# Fitting a minibinder to a Serratia lipoprotein

A phenylalanine projects from a loop of this Serratia lipoprotein, just ahead of a pair of aspartates. An 82-residue minibinder surrounds its ring with two helices, while the binder's N-terminal loop lies along a nearby strand and helix.

Target sequence: MNMRFFLAITFAVFIVSGCKDKNEQAYQLVNEYVSAHDNGSTKLKNLSFHPDLSNSDEEISGYVCGDSISPAKDGGEMILPFYAHVSINSEVKQVTDAKIIFDDNENKQALSSKCK

Starting binder: QNNFFGNYTPEELDSIEKMLKRKAKKLEQMEDSEKVEKLKKEVKALEKMAKDLKDNPNASDKAKQKLVYRAIKFMRELQALQ

The two are predicted to dock like this:
Amino acid sequence: MNMRFFLAITFAVFIVSGCKDKNEQAYQLVNEYVSAHDNGSTKLKNLSFHPDLSNSDEEISGYVCGDSISPAKDGGEMILPFYAHVSINSEVKQVTDAKIIFDDNENKQALSSKCK
Amino acid sequence: QNNFFGNYTPEELDSIEKMLKRKAKKLEQMEDSEKVEKLKKEVKALEKMAKDLKDNPNASDKAKQKLVYRAIKFMRELQALQ
């Protein structure tokens, strides 16, 4: 009878399933902030999370990077890179330092340094 | 926060102004048309808006956000001509 082994496996699965992925929490927060500002007209795609160097296991801190996709009046799309810093802990959920990157070399350097 | 894409610093606004000046130079090299002339006027308005916001320590985040969204629309329209 390996019922004890089954219970241990089930318990480990529940523990893993009970924790939200840090990346998904960061993406969700940024999507919520963007949706709140423009009634969902700007979409975010190709998201990645880049934790700060001094992160702890008990908080989420770092940059979300990706593409902002803004619809044009004529049905086309303007795609511009973006980044945003997120901080999530037991007391706060915050998006700061949020930037759309226009096409110049100085902003591309900032994107490269924050999104590595 | 309620000011996503509105918290640009004066240095970052200076960078946007410089980008707009480069687009204005590109427009001067394009064949004249009503659409090109309209975009020339818009880019000059955007340059002034970026400069004024950069130089105003009391500029609101909403005013900066308006600049960013107008700049996106301008770039979309310029891209459509190329």

All structures and outcomes here are computed, and none is confirmed by experiment. The phenylalanine is target F102, initially flanked by binder I16, M19, V68, A71, I72 and M75. Each step is compared with the parent sequence, the best design up to that point.

## F4Y, N7D and V43I

With F4Y, N7D and V43I in place, the binder is predicted to match the parent sequence. Loop residue 4 keeps target H37 and gains a backbone hydrogen bond to Y33, but leaves V34, A84 and A98. Binder F5 takes over V34, D7 makes a backbone hydrogen bond to target K99, and position 43 stays off the interface. Gains and losses may cancel, and the parent stays.

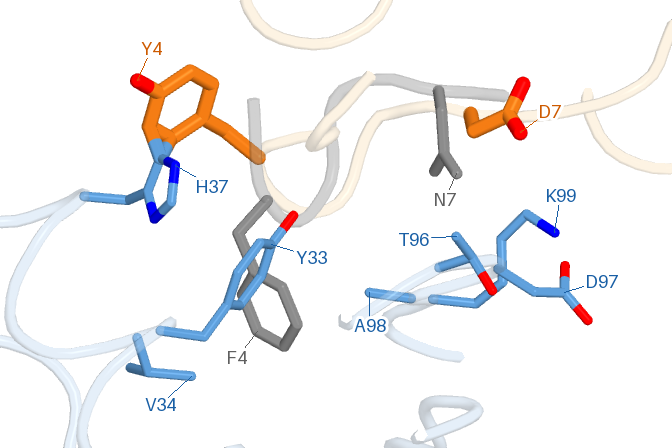
F4Y and N7D, with old side chains in gray, new ones in orange and target residues, including Y33, H37 and K99, in blue. Dashes in these pictures mark polar contacts in a single prediction; the discussion ignores those that don't recur across predictions.

## Y8L and V68T

With Y8L and V68T applied, predicted binding is reduced, and the parent is kept. Binder Y8 rests against target K99 and hydrogen-bonds to the I100 backbone, which a leucine side chain cannot do. Threonine also puts a hydroxyl where V68 meets target F102. The variant cannot be placed reliably, and either swap could be responsible.

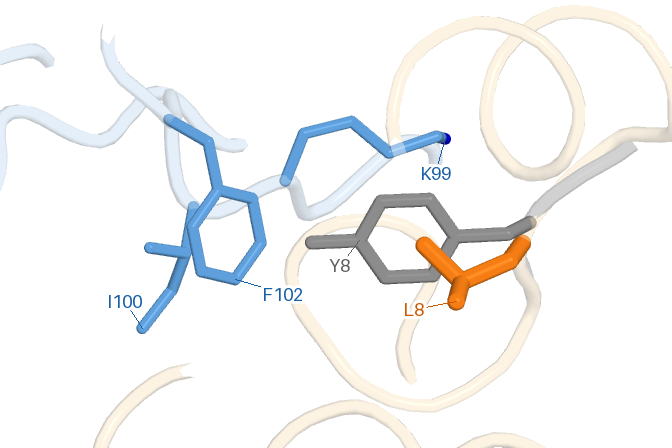
Y8L laid onto the parent's pose, beside target K99, I100 and F102.

## Y8M and Q65Y

The Y8M and Q65Y variant probably binds worse, according to the model, and is dropped. Methionine lacks the tyrosine's ring and hydroxyl, while Y65 adds bulk where glutamine only grazed target H37. No dependable pose emerges to separate their effects.

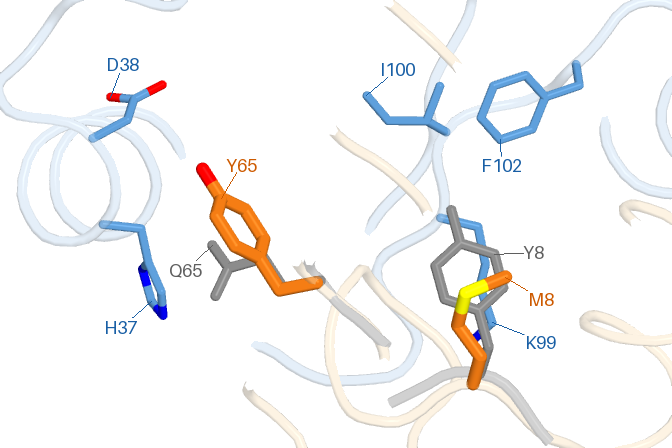
Y8M and Q65Y laid onto the parent's pose, near target H37, K99 and I100.

## Q1L and R76W

Computed binding after Q1L and R76W remains comparable. In the binder's third helix, W76 keeps target A72 and M78 and extends to K73 and D74. L1 loses the backbone hydrogen bond to target Y33, and binder F4 leaves target A98. The wider contact brings no net benefit, so the parent stands.

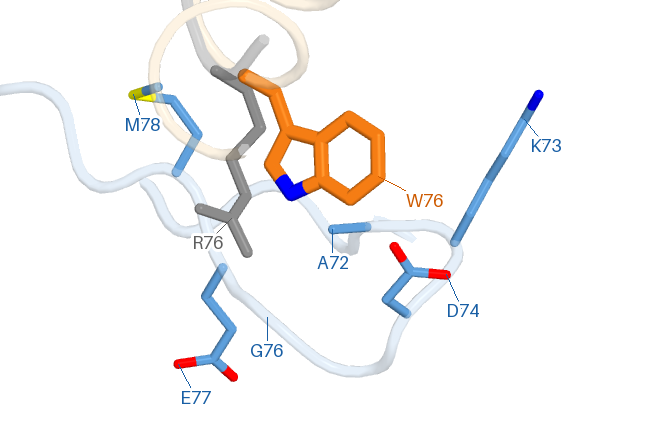
R76W beside target A72, K73, D74 and M78.

## Y69N and M75L

For Y69N and M75L, predicted affinity improves over the parent sequence. Y69 only brushed target D38, whereas the smaller N69 hydrogen-bonds to H37, as binder Q65 now does too. L75 retains methionine's contacts with target M78 and F102 using a less flexible side chain. Either change could help, and both are carried forward.

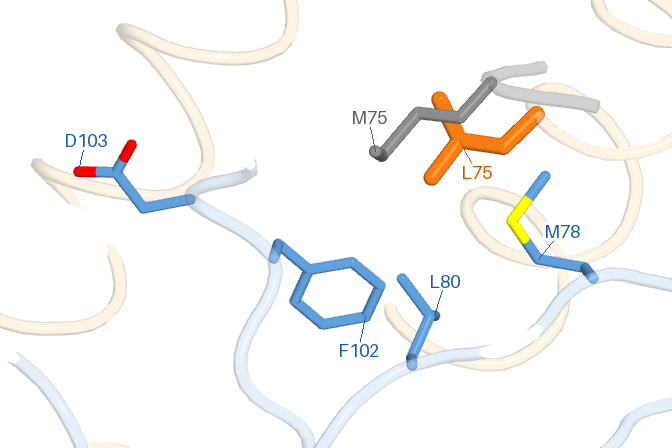
M75L beside target M78, L80 and F102.

## F4L, Y8F and L75E

Together, F4L, Y8F and L75E are a large predicted loss, with no trustworthy pose. L4 removes a ring from among target Y33, V34 and F82, and F8 lacks the hydroxyl that reaches the target backbone. E75 brings charge against nonpolar target M78 and F102, where shedding water would be costly. With blame unresolved, all are discarded.

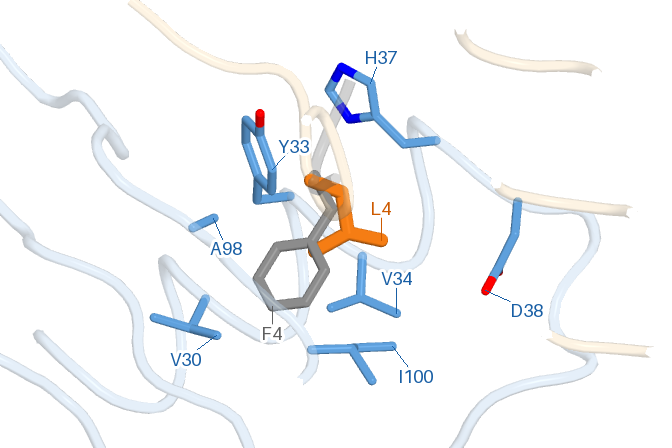
F4L among target Y33, V34, H37 and A98.

## N3S, F4Q and Y8V

With N3S, F4Q and Y8V in place, the binder is expected to fall far short of the parent sequence. N3 makes little contact, but Q4 is polar where phenylalanine met a largely hydrophobic patch, and V8 cannot reproduce tyrosine's bond to target I100. The pose is too uncertain to say more, and none is kept.

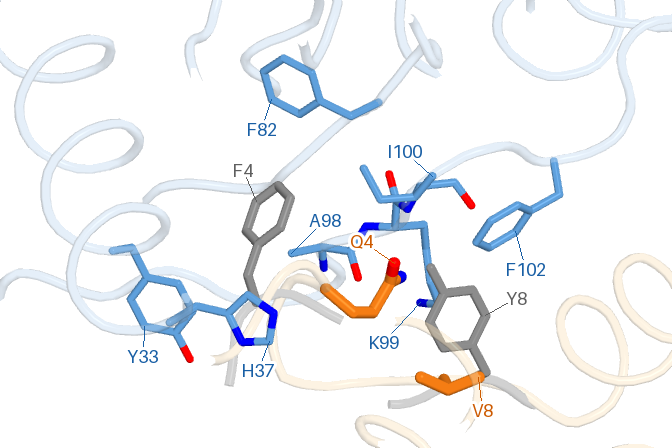
F4Q and Y8V laid onto the parent's pose, near target Y33, F82, K99 and I100.

## Q1S and F5L

With Q1S and F5L applied, modelled binding is enhanced, and this becomes the parent sequence. S1 makes only glancing contact, while L5 touches target K99 as well as I100. Binder F4 trades target A98 for D38, T42 and a backbone hydrogen bond to Y33, though binder Q65 loses its bond to target H37. The smaller side chains may let the loop settle more closely.

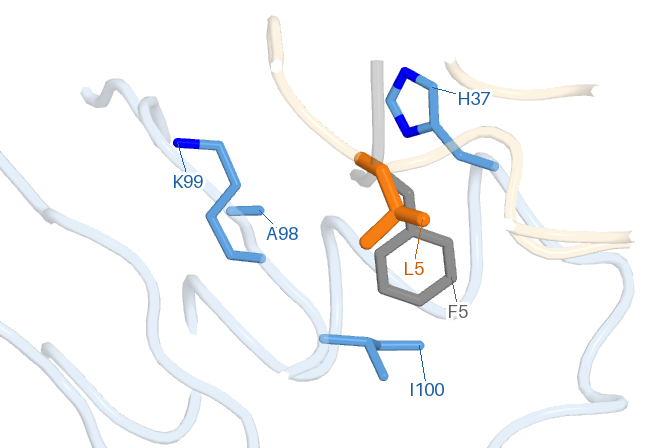
F5L beside target A98, K99 and I100.

## N3Y and R76W

The N3Y and R76W variant is predicted to bind far worse and is set aside. Y3 finds no lasting partner, and W76 touches target A72 and M78 just as arginine did. The binder shifts, pulling its F4 off target V34, D38 and T42. Since R76W appeared earlier without net harm, N3Y is the likelier cause, although the parent has changed.

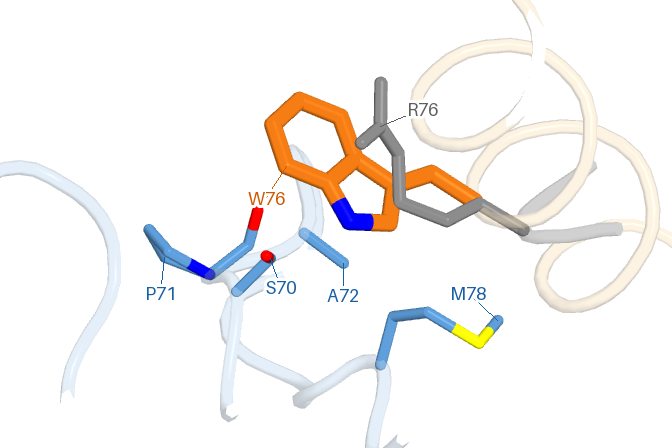
R76W near target S70, A72 and M78.

## S15T and I72V

Computed binding after S15T and I72V deteriorates, so the parent remains. In the first helix, T15 touches target D103 and E106 but loses serine's hydrogen bond to E106. The shorter V72 keeps target F102 and loses I100. The pose also moves, taking binder F4 away from target D38, T42 and F82.

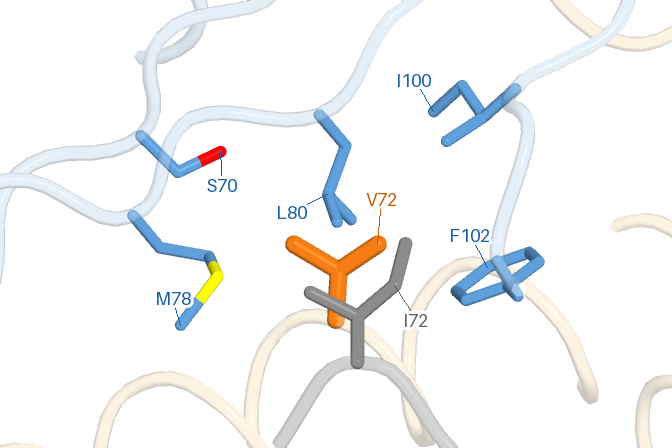
I72V near target M78, I100 and F102.

## N2R, L5F and A71H

For N2R, L5F and A71H, predicted affinity declines sharply, and the swaps are dropped. No reliable complex shows whether position 2 keeps its backbone bond to target D38. F5 restores a residue that earlier designs accommodated. H71 replaces a small alanine directly against target F102, so crowding is a plausible but untested explanation.

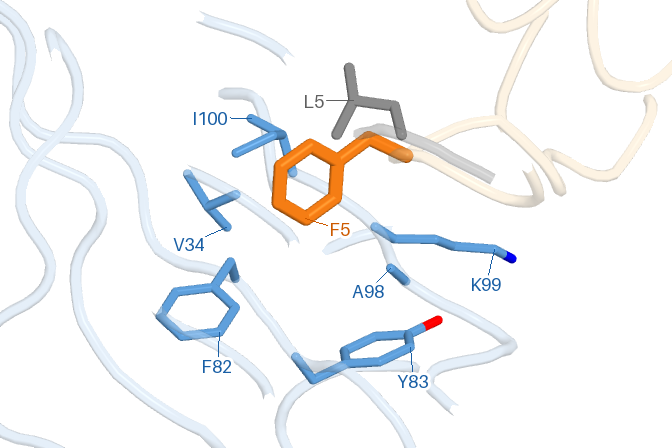
L5F among target V34, F82, K99 and I100.

## F4L and E12R

F4L with E12R is a large computed loss, and the parent is retained. L4 again removes the loop's broad aromatic contact. E12 forms a salt bridge with target K99 and a hydrogen bond to Y83, although it sits near the like-charged D97. Arginine might repel K99, but no credible pose is available to confirm this.

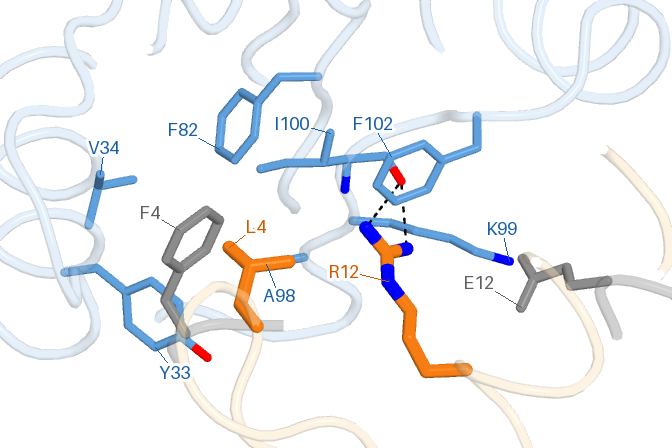
F4L and E12R near target Y33, V34, F82 and K99.

## L5I and Y8H

With L5I and Y8H in place, the binder is predicted to do far worse than the parent sequence, and neither is adopted. I5 moves the side-chain branch nearer the backbone beside target K99 and I100. Histidine can hydrogen-bond but is shorter than tyrosine, so H8 may not reach the target backbone. The binder's placement is unresolved.

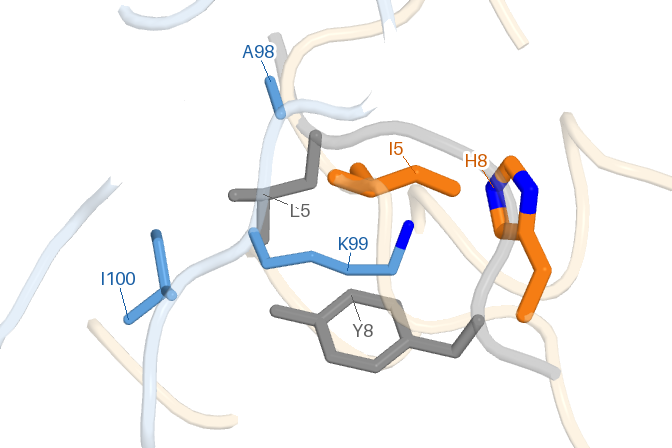
L5I and Y8H beside target A98, K99 and I100.

## F4V, E12Q and R76A

With F4V, E12Q and R76A applied, predicted binding is enhanced, and all are carried forward. V4 gives up the ring's contacts but keeps the backbone bond to target Y33, while binder L5 moves onto target Y33, V34 and F82. Q12 exchanges the salt bridge for contact with target K99, E106 and N107, and A76 retains only target M78.

The swaps cannot be credited separately, but neither the ring nor the salt bridge appears essential. A neutral residue may suit this mixture of charges, and leucine seems able to cover the vacated patch.

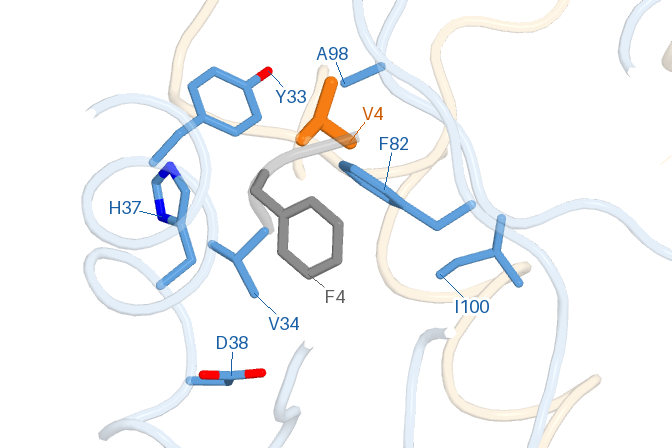
F4V near target Y33, V34, H37 and F82.

## A71T and I72V

The A71T and I72V variant probably binds about equally in the model, leaving the parent unchanged. T71 still touches target F102, and V72 keeps M78 and F102 while losing I100. Tolerance of valine here suggests that S15T contributed to the earlier decline, though the backgrounds differ.

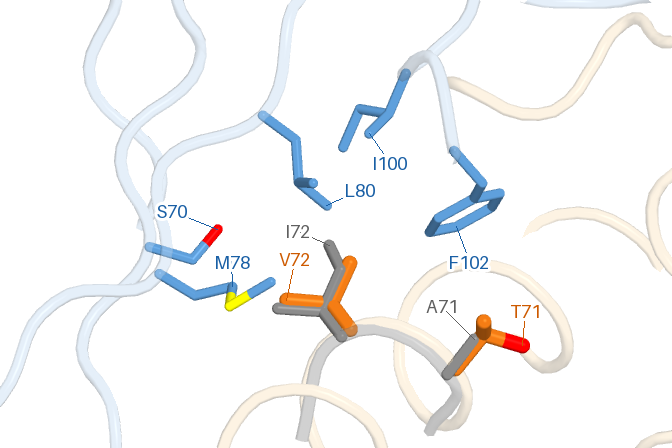
A71T and I72V near target M78, I100 and F102.

## V4I and L5I

Modelled binding after V4I and L5I remains comparable, and the parent stays. I4 keeps the backbone bond to target Y33. I5 retains target V34 and I100, trading Y33, F82 and a backbone bond to I100 for contact with H37, A98 and K99. This tolerance points toward Y8H as the trouble in the earlier pairing.

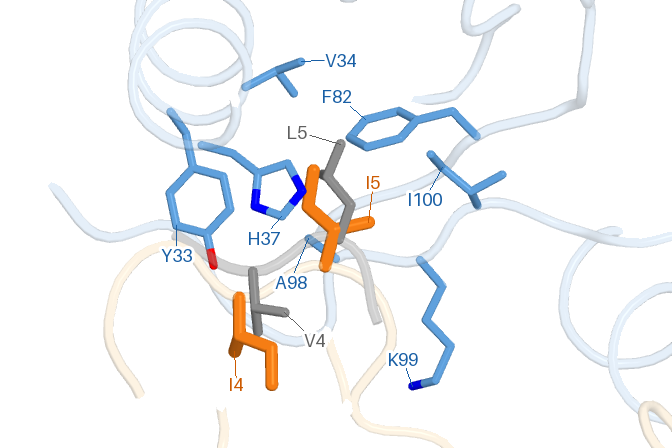
V4I and L5I among target Y33, V34, F82 and I100.

## The resulting design

The best design carries Q1S, F4V, F5L, E12Q, Y69N, M75L and R76A. It has a confidently modelled interface and is predicted to bind far better than the start.

Final binder: SNNVLGNYTPEQLDSIEKMLKRKAKKLEQMEDSEKVEKLKKEVKALEKMAKDLKDNPNASDKAKQKLVNRAIKFLAELQALQ

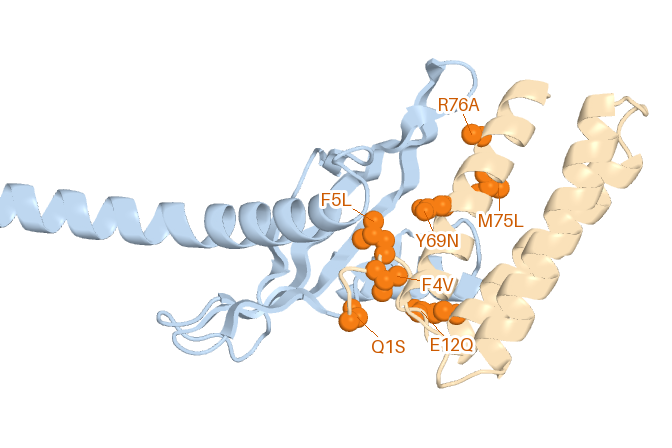
The whole final complex, with the target pale blue, the binder pale orange and side chains that differ from the start as orange spheres.

## What this target wants

The predictions favor a nonpolar cradle for target F102, formed by binder I16, M19, A71, I72 and L75, with the last two also covering target M78. Modest changes at 71 and 72 are tolerated. Histidine at 71 and glutamate at 75 are best avoided, though both were tried only alongside other swaps.

In the binder's loop, the predictions favor backbone hydrogen bonds from positions 4, 5 and 7 to target Y33 and A98 through I100. Valine or isoleucine suits position 4, with leucine or isoleucine at 5 covering the hydrophobic patch. Keep Y8: every variant replacing it fares worse, which suggests that its reach and hydroxyl matter, although no swap isolates it.

At the polar rim, the predictions favor N3 beside target H37, neutral Q12 beside K99 and E106, and a small hydrogen-bonding S15 near D104. Be wary of a bulky ring at binder position 3 or a positive charge at 12. Alanine suffices at 76, where extra bulk shows no predicted benefit.